Antibody mutations against bacterial thioredoxin

Target, thioredoxin: MVQLTRENFDEEVTEAVGRVLVDFWGPGCGPCRVMESVLEAVAARHPEVKVAQLDVAEHPDIAWAFRIVSVPTLLLFRDGVPVGEIVGAVPASRVEKLLAAA

Starting antibody, numbered sequentially along each chain: VH: EVQLVESGGGLVQPGGSLRLSCAASGFTKHFLWAHWVRQAPGKGLEWVASINIHLGNTYYADSVKGRFTISADTSKNTAYLQMNSLRAEDTAVYYCARNTLKGLDYWGQGTLVTVSS VL: DIQMTQSPSSLSASVGDRVTITCRASQRDDLIDYLAWYQQKPGKAPKLLIYSGTNLNSGVPSRFSGSRSGTDFTLTISSLQPEDFATYYCQQLGDDLRTTFGQGTKVEIK

Structure prediction before any mutation:
């Protein structure tokens, strides 16, 4: 999974063509580890979707820009535009549903 | 260049309504949130409302909740603030603002709303 | 709404002085710790100076700096210039996605 930073966010997400699924996570977050496992499974099933992660403790400015105030939070981007959101850890089927709707 | 222009301010009687507009140019795909911030004469900044332009989520200050409605039209690059049941304490300069990955770094010049008899 | 306590409410200073303004965040337990500083001159819109507590925005002179100690955030102007006489505001994002500004600090010529 792509690790997002302030330096690569625009290249990997804002200017990317197609779907990008961004996992906002933080250290010491048990549900974030659950969500990471879910996203690994989803990424294996959807090689056309870029799956990326952002550490909100390292990049609070990016989290603020998208109004992320709790973790885990999943944002789906299409062509650099947010089109869907899931707050909290969810089963892979919920993530699959989000992808199908976009 | 990014530019935000507010319009729709004016004089209105208590209980009346106004609709403010904030037209944005030069900044389309990266405008994620639109904000309204007001400043009463001689007073500080007060956040009023925010909208996620693409997902439609809205948030309001308690002082305006139920009376004001924020909306956006992405096809026109414009955010709106519908203000109903206006009171004297709503008298202020109303700024629209947009954020980037940093903070509220794009602001309009403001539009004055005066609520008086 | 989250309360922001900004102090002092006003101060008088001379060109060349070191100026310090403090913004105390209300008690928060969230993981995301963001505060911004704005400068506003009369009749003008606010201007972003510092984001994410300590980062200088593009085009802002290096005499401005931001720092943090616990829940206290500090804006420092190391050597005050004539163009720095203005009102300064801090801003924080709440965990309910509401935004709060401090009450403002007016910096006046002594």
């Amino acid at each position: 999974m792509v690790q997002l930073t302030r330096e690569n966010f625009d290249e990997e997400v804002t200017e990317a063509v197609g779907r990008v699924l961004v996992d906002f996570w933080g250290p010491g977050c048990g549900p974030c580890r659950v969500m990471e496992s879910v996203l690994e499974a989803v990424a294996a099933r959807h090689p056309e979707v870029k799956v990326a992660q952002l550490d909100v403790a390292e990049h609070p400015d990016i989290a603020w820009a998208f109004r992320i105030v709790s973790v885990p939070t999943l944002l789906l981007f299409r062509d650099g535009v947010p089109v869907g959101e899931i707050v909290g850890a969810v089963p892979a089927s919920r993530v699959e549903k989000l992808l199908a709707a976009a | 260049e990014v530019q935000l222009v507010e319009s729709g301010g004016g004089l209105v009687q208590p209980g009346g309504s106004l609709r403010l507009s904030c037209a944005a140019s030069g900044f389309t795909k990266h405008f994620l949130w639109a904000h309204w911030v007001r400043q009463a004469p001689g007073k500080g900044l007060e956040w009023v409302a925010s909208i996620n332009i693409h997902l439609g989520n809205t948030y309001y200050a308690d002082s305006v909740k139920g009376r004001f409605t924020i909306s956006a039209d992405t096809s026109k690059n414009t955010a709106y603030l519908q203000m109903n049941s206006l009171r004297a304490e709503d008298t202020a300069v109303y700024y629209c603002a947009r954020n980037t990955l940093k903070g509220l770094d794009y602001w309009g010049q403001g539009t004055l709303v005066t609520v008086s008899s | 709404d989250i309360q922001m306590t900004q102090s002092p409410s006003s101060l008088s200073a001379s060109v060349g002085d070191r100026v310090t303004i403090t913004c105390r965040a209300s008690q928060r337990d969230d993981l995301i710790d963001y505060l911004a500083w704005y400068q506003q001159k009369p009749g003008k819109a606010p201007k972003l100076l510092i984001y994410s507590g300590t980062n200088l925005n593009s085009g802002v002179p290096s005499r401005f700096s931001g720092s943090r100690s616990g829940t206290d955030f500090t804006l420092t102007i190391s050597s005050l210039q004539p163009e720095d006489f203005a009102t300064y505001y801090c801003q924080q994002l709440g965990d309910d996605l509401r935004t709060t500004f401090g009450q403002g600090t007016k910096v006046e010529i002594k």

All structures and binding effects here are computed, not measured, and may be mistaken.

1. Mutating H to R at heavy position 30, in CDR-H1, is predicted to stabilize the complex. The histidine rests against target T14. Arginine keeps that contact and adds salt bridges to target D10 and E15, so its reach and positive charge probably suit this acidic patch. This candidate becomes the reference.

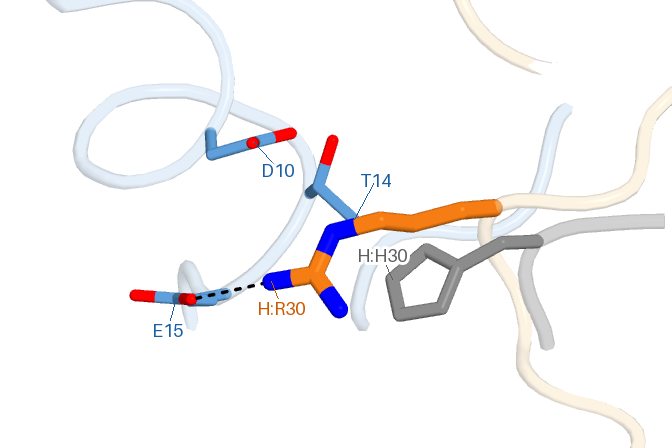
Heavy H to R at 30 near target D10, T14 and E15, with the old side chain gray, the new one orange and the target blue. In every panel, a dashed line is a polar contact in that particular model; a bond that most other predictions lack is treated as absent in the text.

2. This candidate combines heavy R to F at 30, L to Y at 55 and L to Y at 101 with light S to D at 52. The result is a large predicted loss, with no reliable binding geometry. Phenylalanine cannot form the arginine's salt bridges, and the tyrosines may crowd sites where the leucines meet target P82 and V83, and F9 and F66. The aspartate may also repel target D61. The reference stands.

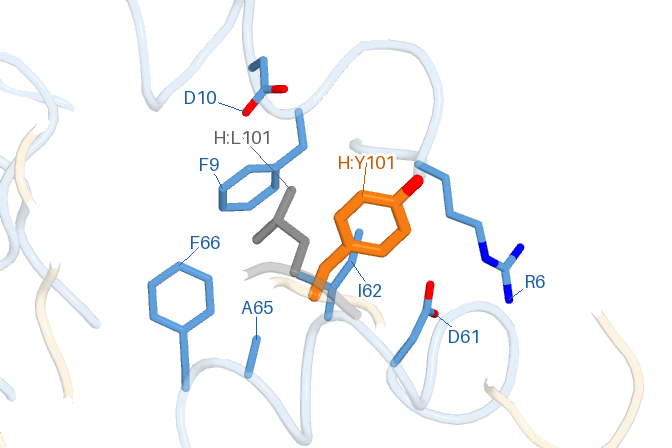
Heavy L to Y at 101, overlaid on the earlier pose, near target F9 and F66.

3. Two CDR-L1 mutations, I to V at light 32 and Y to N at light 34, are expected to reduce affinity. Valine gives up the isoleucine's contacts with target P60, A63 and I68, while asparagine keeps target W64 but loses D61. Smaller side chains plausibly leave this surface less covered. Neither is kept.

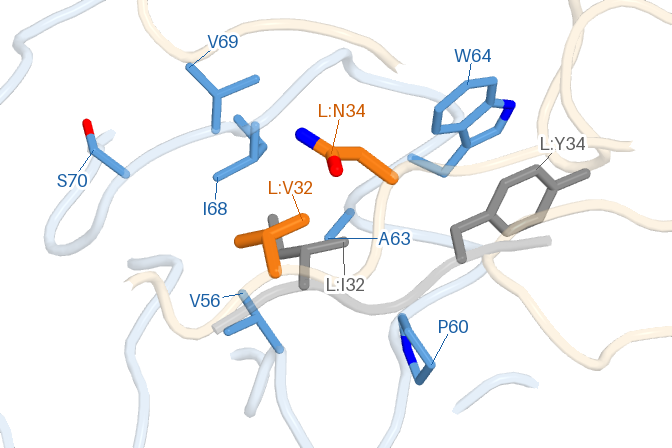
Light I to V at 32 and Y to N at 34 near target P60, A63, W64 and I68.

4. Heavy R to K at 30 and L to V at 101, with light I to V at 32 and Q to P at 91, are predicted to destabilize the complex severely. The model cannot place this candidate reliably, and it is dropped. Lysine retains the charge, but both valines shorten hydrophobic contacts, and proline may distort CDR-L3 near target W64. These effects cannot be separated.

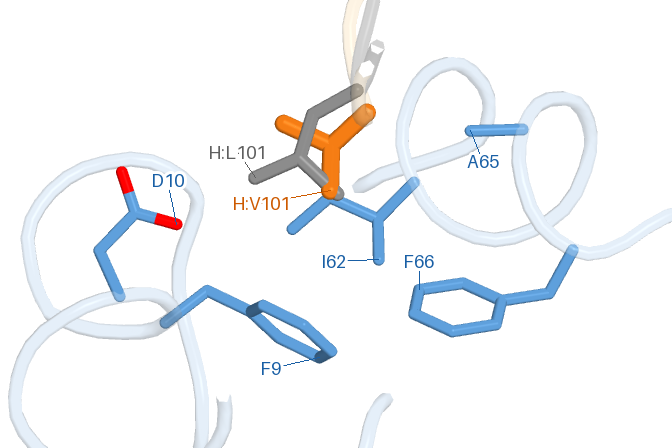
Heavy L to V at 101 near target F9 and F66.

5. Pairing L to V at heavy 101 with T to I at light 99 gives a large predicted loss. The docking is uncertain, and the reference stays. The threonine only grazes target R67, whereas the leucine lies against target F9 and F66. Valine may be too short for those rings, though it is not tested alone.

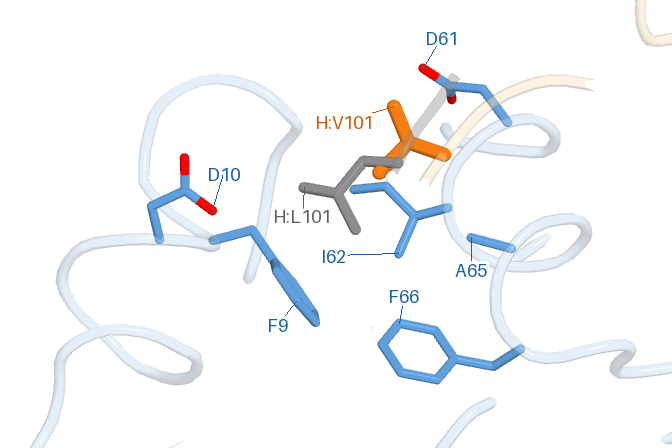
Heavy L to V at 101 beside target F9, A65 and F66.

6. Heavy R to A at 30 and G to I at 103, plus light D to Y at 33 and G to A at 94, are expected to reduce affinity sharply. No dependable pose emerges. Alanine at heavy 30 cannot make salt bridges. The other positions have little target contact, but replacing glycines can restrict loop shape. All four are discarded.

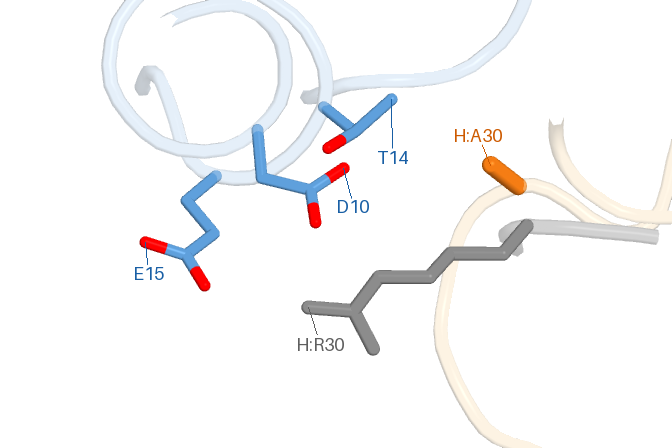
Heavy R to A at 30 near target D10, T14 and E15.

7. Next come heavy T to I at 100 and light I to Y at 32, Y to R at 51 and L to S at 93. A large loss is predicted, and the binding mode is unresolved. Serine offers little to replace the leucine's contact with target W64 and R67, and tyrosine may overfill the space by target P60, A63 and I68. The reference is unchanged.

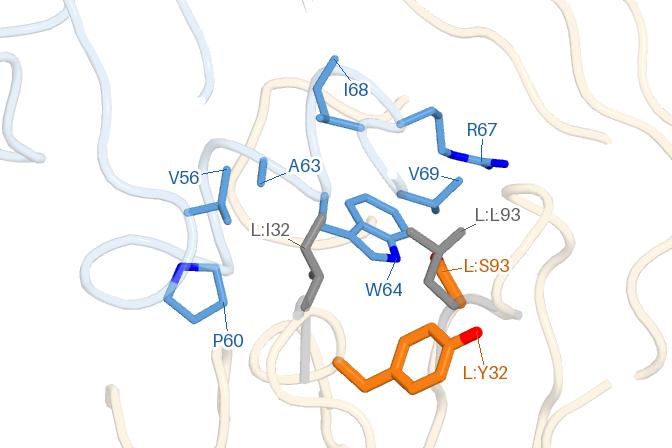
Light I to Y at 32 and L to S at 93, overlaid on the earlier pose, near target P60, W64, R67 and I68.

8. Changing K to L at heavy 29 and R to Q at heavy 30 is predicted to destabilize the complex greatly. With no trustworthy pose, the explanation is tentative. Leucine cannot make the lysine's hydrogen bond to the target D79 backbone, and glutamine has no charge to pair with target D10 and E15. Both are set aside.

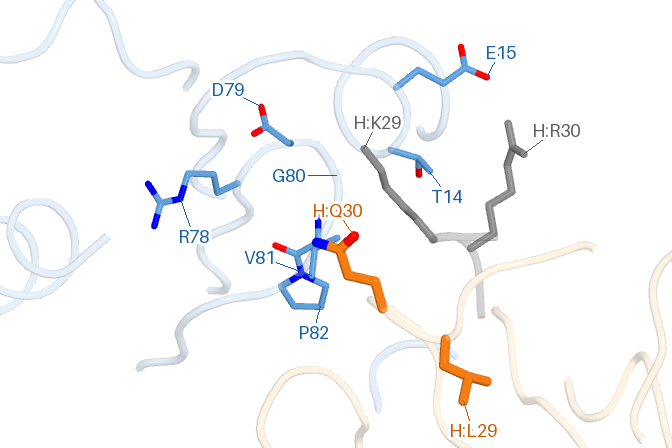
Heavy K to L at 29 and R to Q at 30, overlaid on the earlier pose, near target E15 and D79.

9. S to Y at heavy 50, with Y to W at light framework position 51, brings a predicted loss. The new tyrosine keeps the hydrogen bond to target R67 and also leans against it, but tryptophan only brushes target R6 and D61. Heavy L104 loses target W64, suggesting that the added bulk disturbs neighboring contacts. The reference holds.

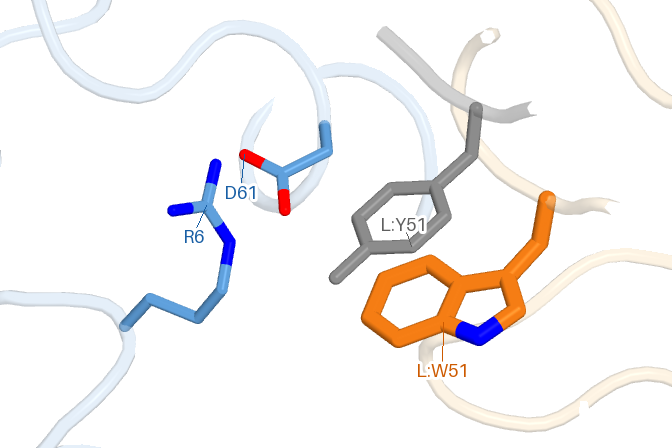
Light Y to W at 51 near target R6 and D61.

10. Heavy T to P at 100 and K to W at 102, with light L to Y at 31 and I to V at 32, are expected to enhance affinity. Where lysine skims target W64, tryptophan settles against target R6, F9, D10 and I62 and hydrogen-bonds to D10. Its broad ring and NH group seem well matched to this mixed surface. The tyrosine adds target G28 and C29 to its V71 contact, valine moves to target V56, and proline stays marginal. No single mutation can take the credit, and all four enter the reference.

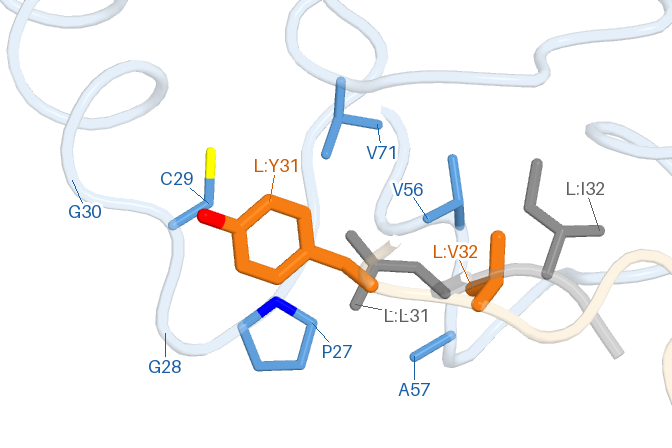
Light L to Y at 31 and I to V at 32 near target G28, C29, V56 and V71.

11. With L to K at heavy 55 and Y back to L at light 31, the predicted loss is large. The candidate has no settled pose and is dropped. Heavy L55, in CDR-H2, covers the target strand from P82 to E85, where a charge may be costly to bury despite the nearby glutamate. The light reversion may also forfeit target G28 and C29.

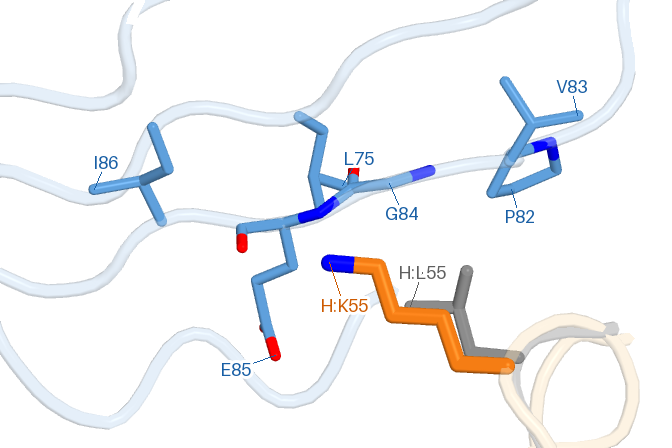
Heavy L to K at 55, overlaid on the earlier pose, near target P82 through E85.

12. P to W at heavy 100 and Y to F at light 34 are predicted to destabilize the complex. Tryptophan gains target T14, G80 and V81, but the pose shifts. Phenylalanine loses target I68 and V69, including the I68 backbone hydrogen bond, and heavy W33 and H35 lose their hydrogen bonds to target F66 and R67. The new contacts apparently fail to compensate, so the reference remains.

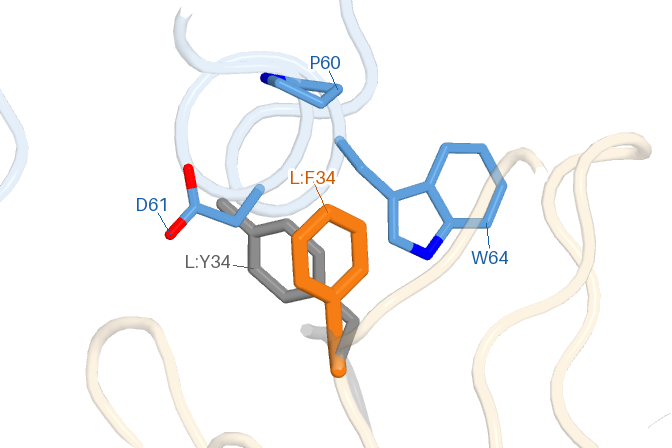
Light Y to F at 34, with the old binder overlaid on the new pose, near target P60, D61 and W64.

13. Two CDR-H3 mutations, N to T at heavy 99 and L to S at heavy 104, yield a predicted gain. Threonine keeps the hydrogen bond to target R67 and adds close contact with it and A65. Serine gives up the leucine's contacts with target D61 and W64, while heavy D105 gains a salt bridge to R67. The smaller residues may let the loop close around that arginine. Both join the reference.

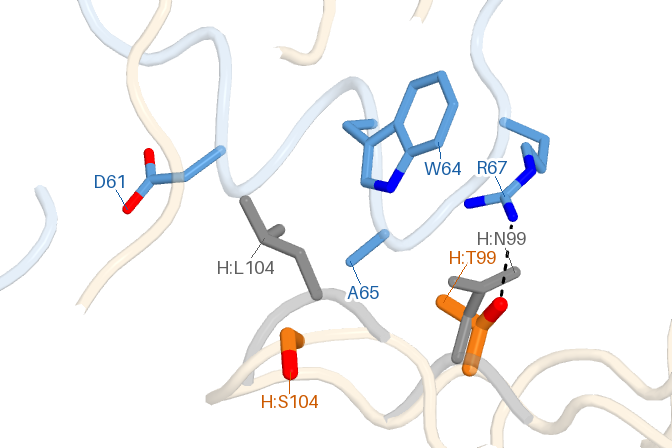
Heavy N to T at 99 and L to S at 104 near target D61, W64, A65 and R67.

14. Y to M at light 34 is expected to leave affinity essentially unchanged. Methionine loses the hydrogen bond to the target I68 backbone but still covers W64, I68 and V69, and adds R67. Hydrophobic coverage can apparently substitute for that bond. The reference keeps tyrosine.

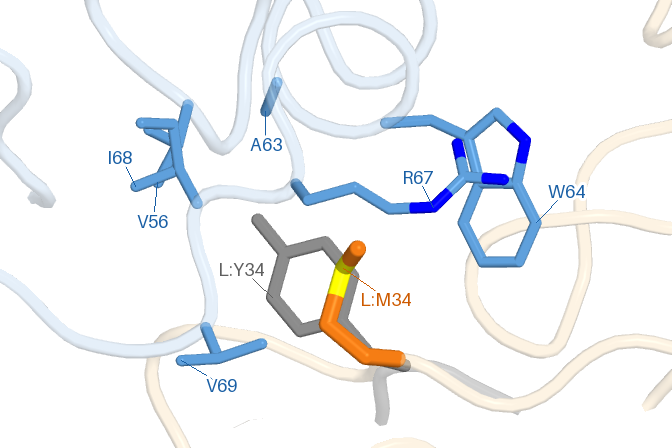
Light Y to M at 34 near target W64, R67, I68 and V69.

15. For Y to T at light 51, little change in stability is predicted. Threonine retains target W64 and loses P60 and D61, suggesting that those outer contacts add little here. Tyrosine stays.

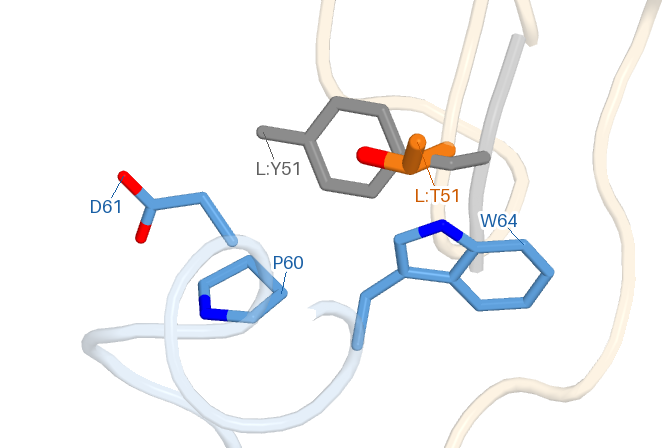
Light Y to T at 51 near target P60, D61 and W64.

16. Heavy L to M at 32 and L to S at 101, with light Y to T at 31 and Y to L at 34, are expected to reduce affinity substantially. Methionine trades target A65 for P82, and threonine meets target V71. Serine still touches target F9 and F66 but offers less nonpolar surface, while the new leucine keeps only target V69. Thinner hydrophobic coverage is a plausible cause, and nothing carries forward.

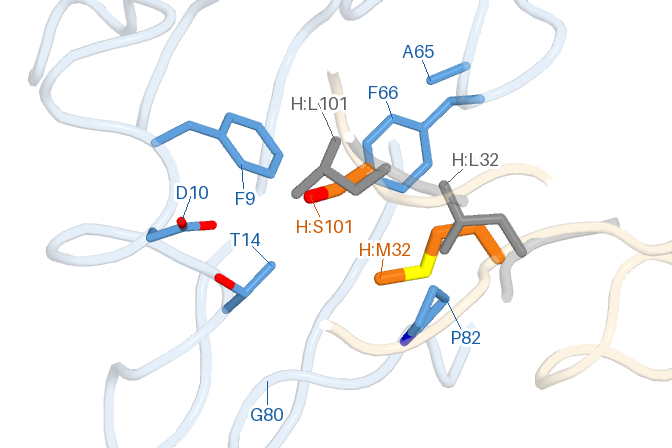
Heavy L to S at 101 and L to M at 32 near target F9, A65, F66 and P82.

17. K to G at heavy 29 and Y to R at light 31 produce no clear predicted gain or loss. Heavy 29 has no stable target contact before or after. Arginine reaches target C29 and V71, where tyrosine only grazes V71, but heavy W33 loses its hydrogen bond to the target F66 backbone. These changes may offset each other, and the reference stands.

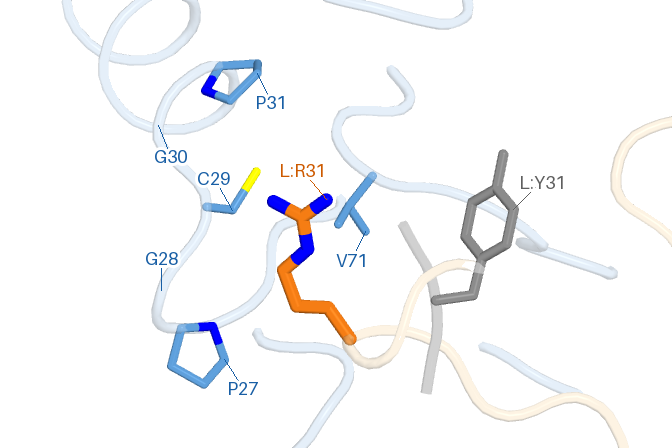
Light Y to R at 31, with the old binder overlaid on the new pose, near target C29 and V71.

Candidate 13 is the best overall, with a confidently modelled interface and a large predicted gain over the start. It carries heavy R30, T99, P100, W102 and S104, and light Y31 and V32.

Final sequence: VH: EVQLVESGGGLVQPGGSLRLSCAASGFTKRFLWAHWVRQAPGKGLEWVASINIHLGNTYYADSVKGRFTISADTSKNTAYLQMNSLRAEDTAVYYCARTPLWGSDYWGQGTLVTVSS VL: DIQMTQSPSSLSASVGDRVTITCRASQRDDYVDYLAWYQQKPGKAPKLLIYSGTNLNSGVPSRFSGSRSGTDFTLTISSLQPEDFATYYCQQLGDDLRTTFGQGTKVEIK

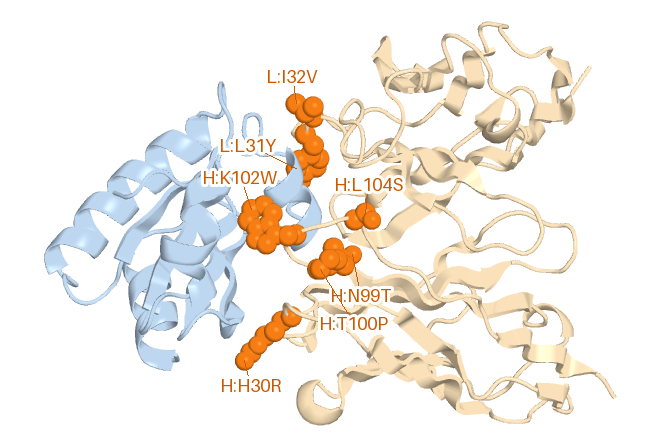
The final complex, with the target pale blue, the antibody pale orange and mutated side chains as orange spheres.

The predictions favor a binder that surrounds target R67 with hydrogen-bonding side chains at heavy 35 and 99, an acid at heavy 105, and nonpolar surface from heavy W33 and light L93. Around target F9 and F66, they favor leucines at heavy 32 and 101 and tryptophan at heavy 102, which also bonds to target D10. Heavy L55 suits the target strand from P82 to E85, and light 34 does well with tyrosine or methionine spanning target W64, I68 and V69. Arginine at heavy 30 is the only isolated gain, although its salt bridges are not among the final design's main contacts. Heavy 29 and light 31 and 51 tolerate some substitution in the final design.

The predictions argue against replacing heavy R30, L55 or L101, reducing coverage at light 34, or adding bulk at heavy 50 or 100. These cautions come from combined mutations, so the blame on any one position remains uncertain.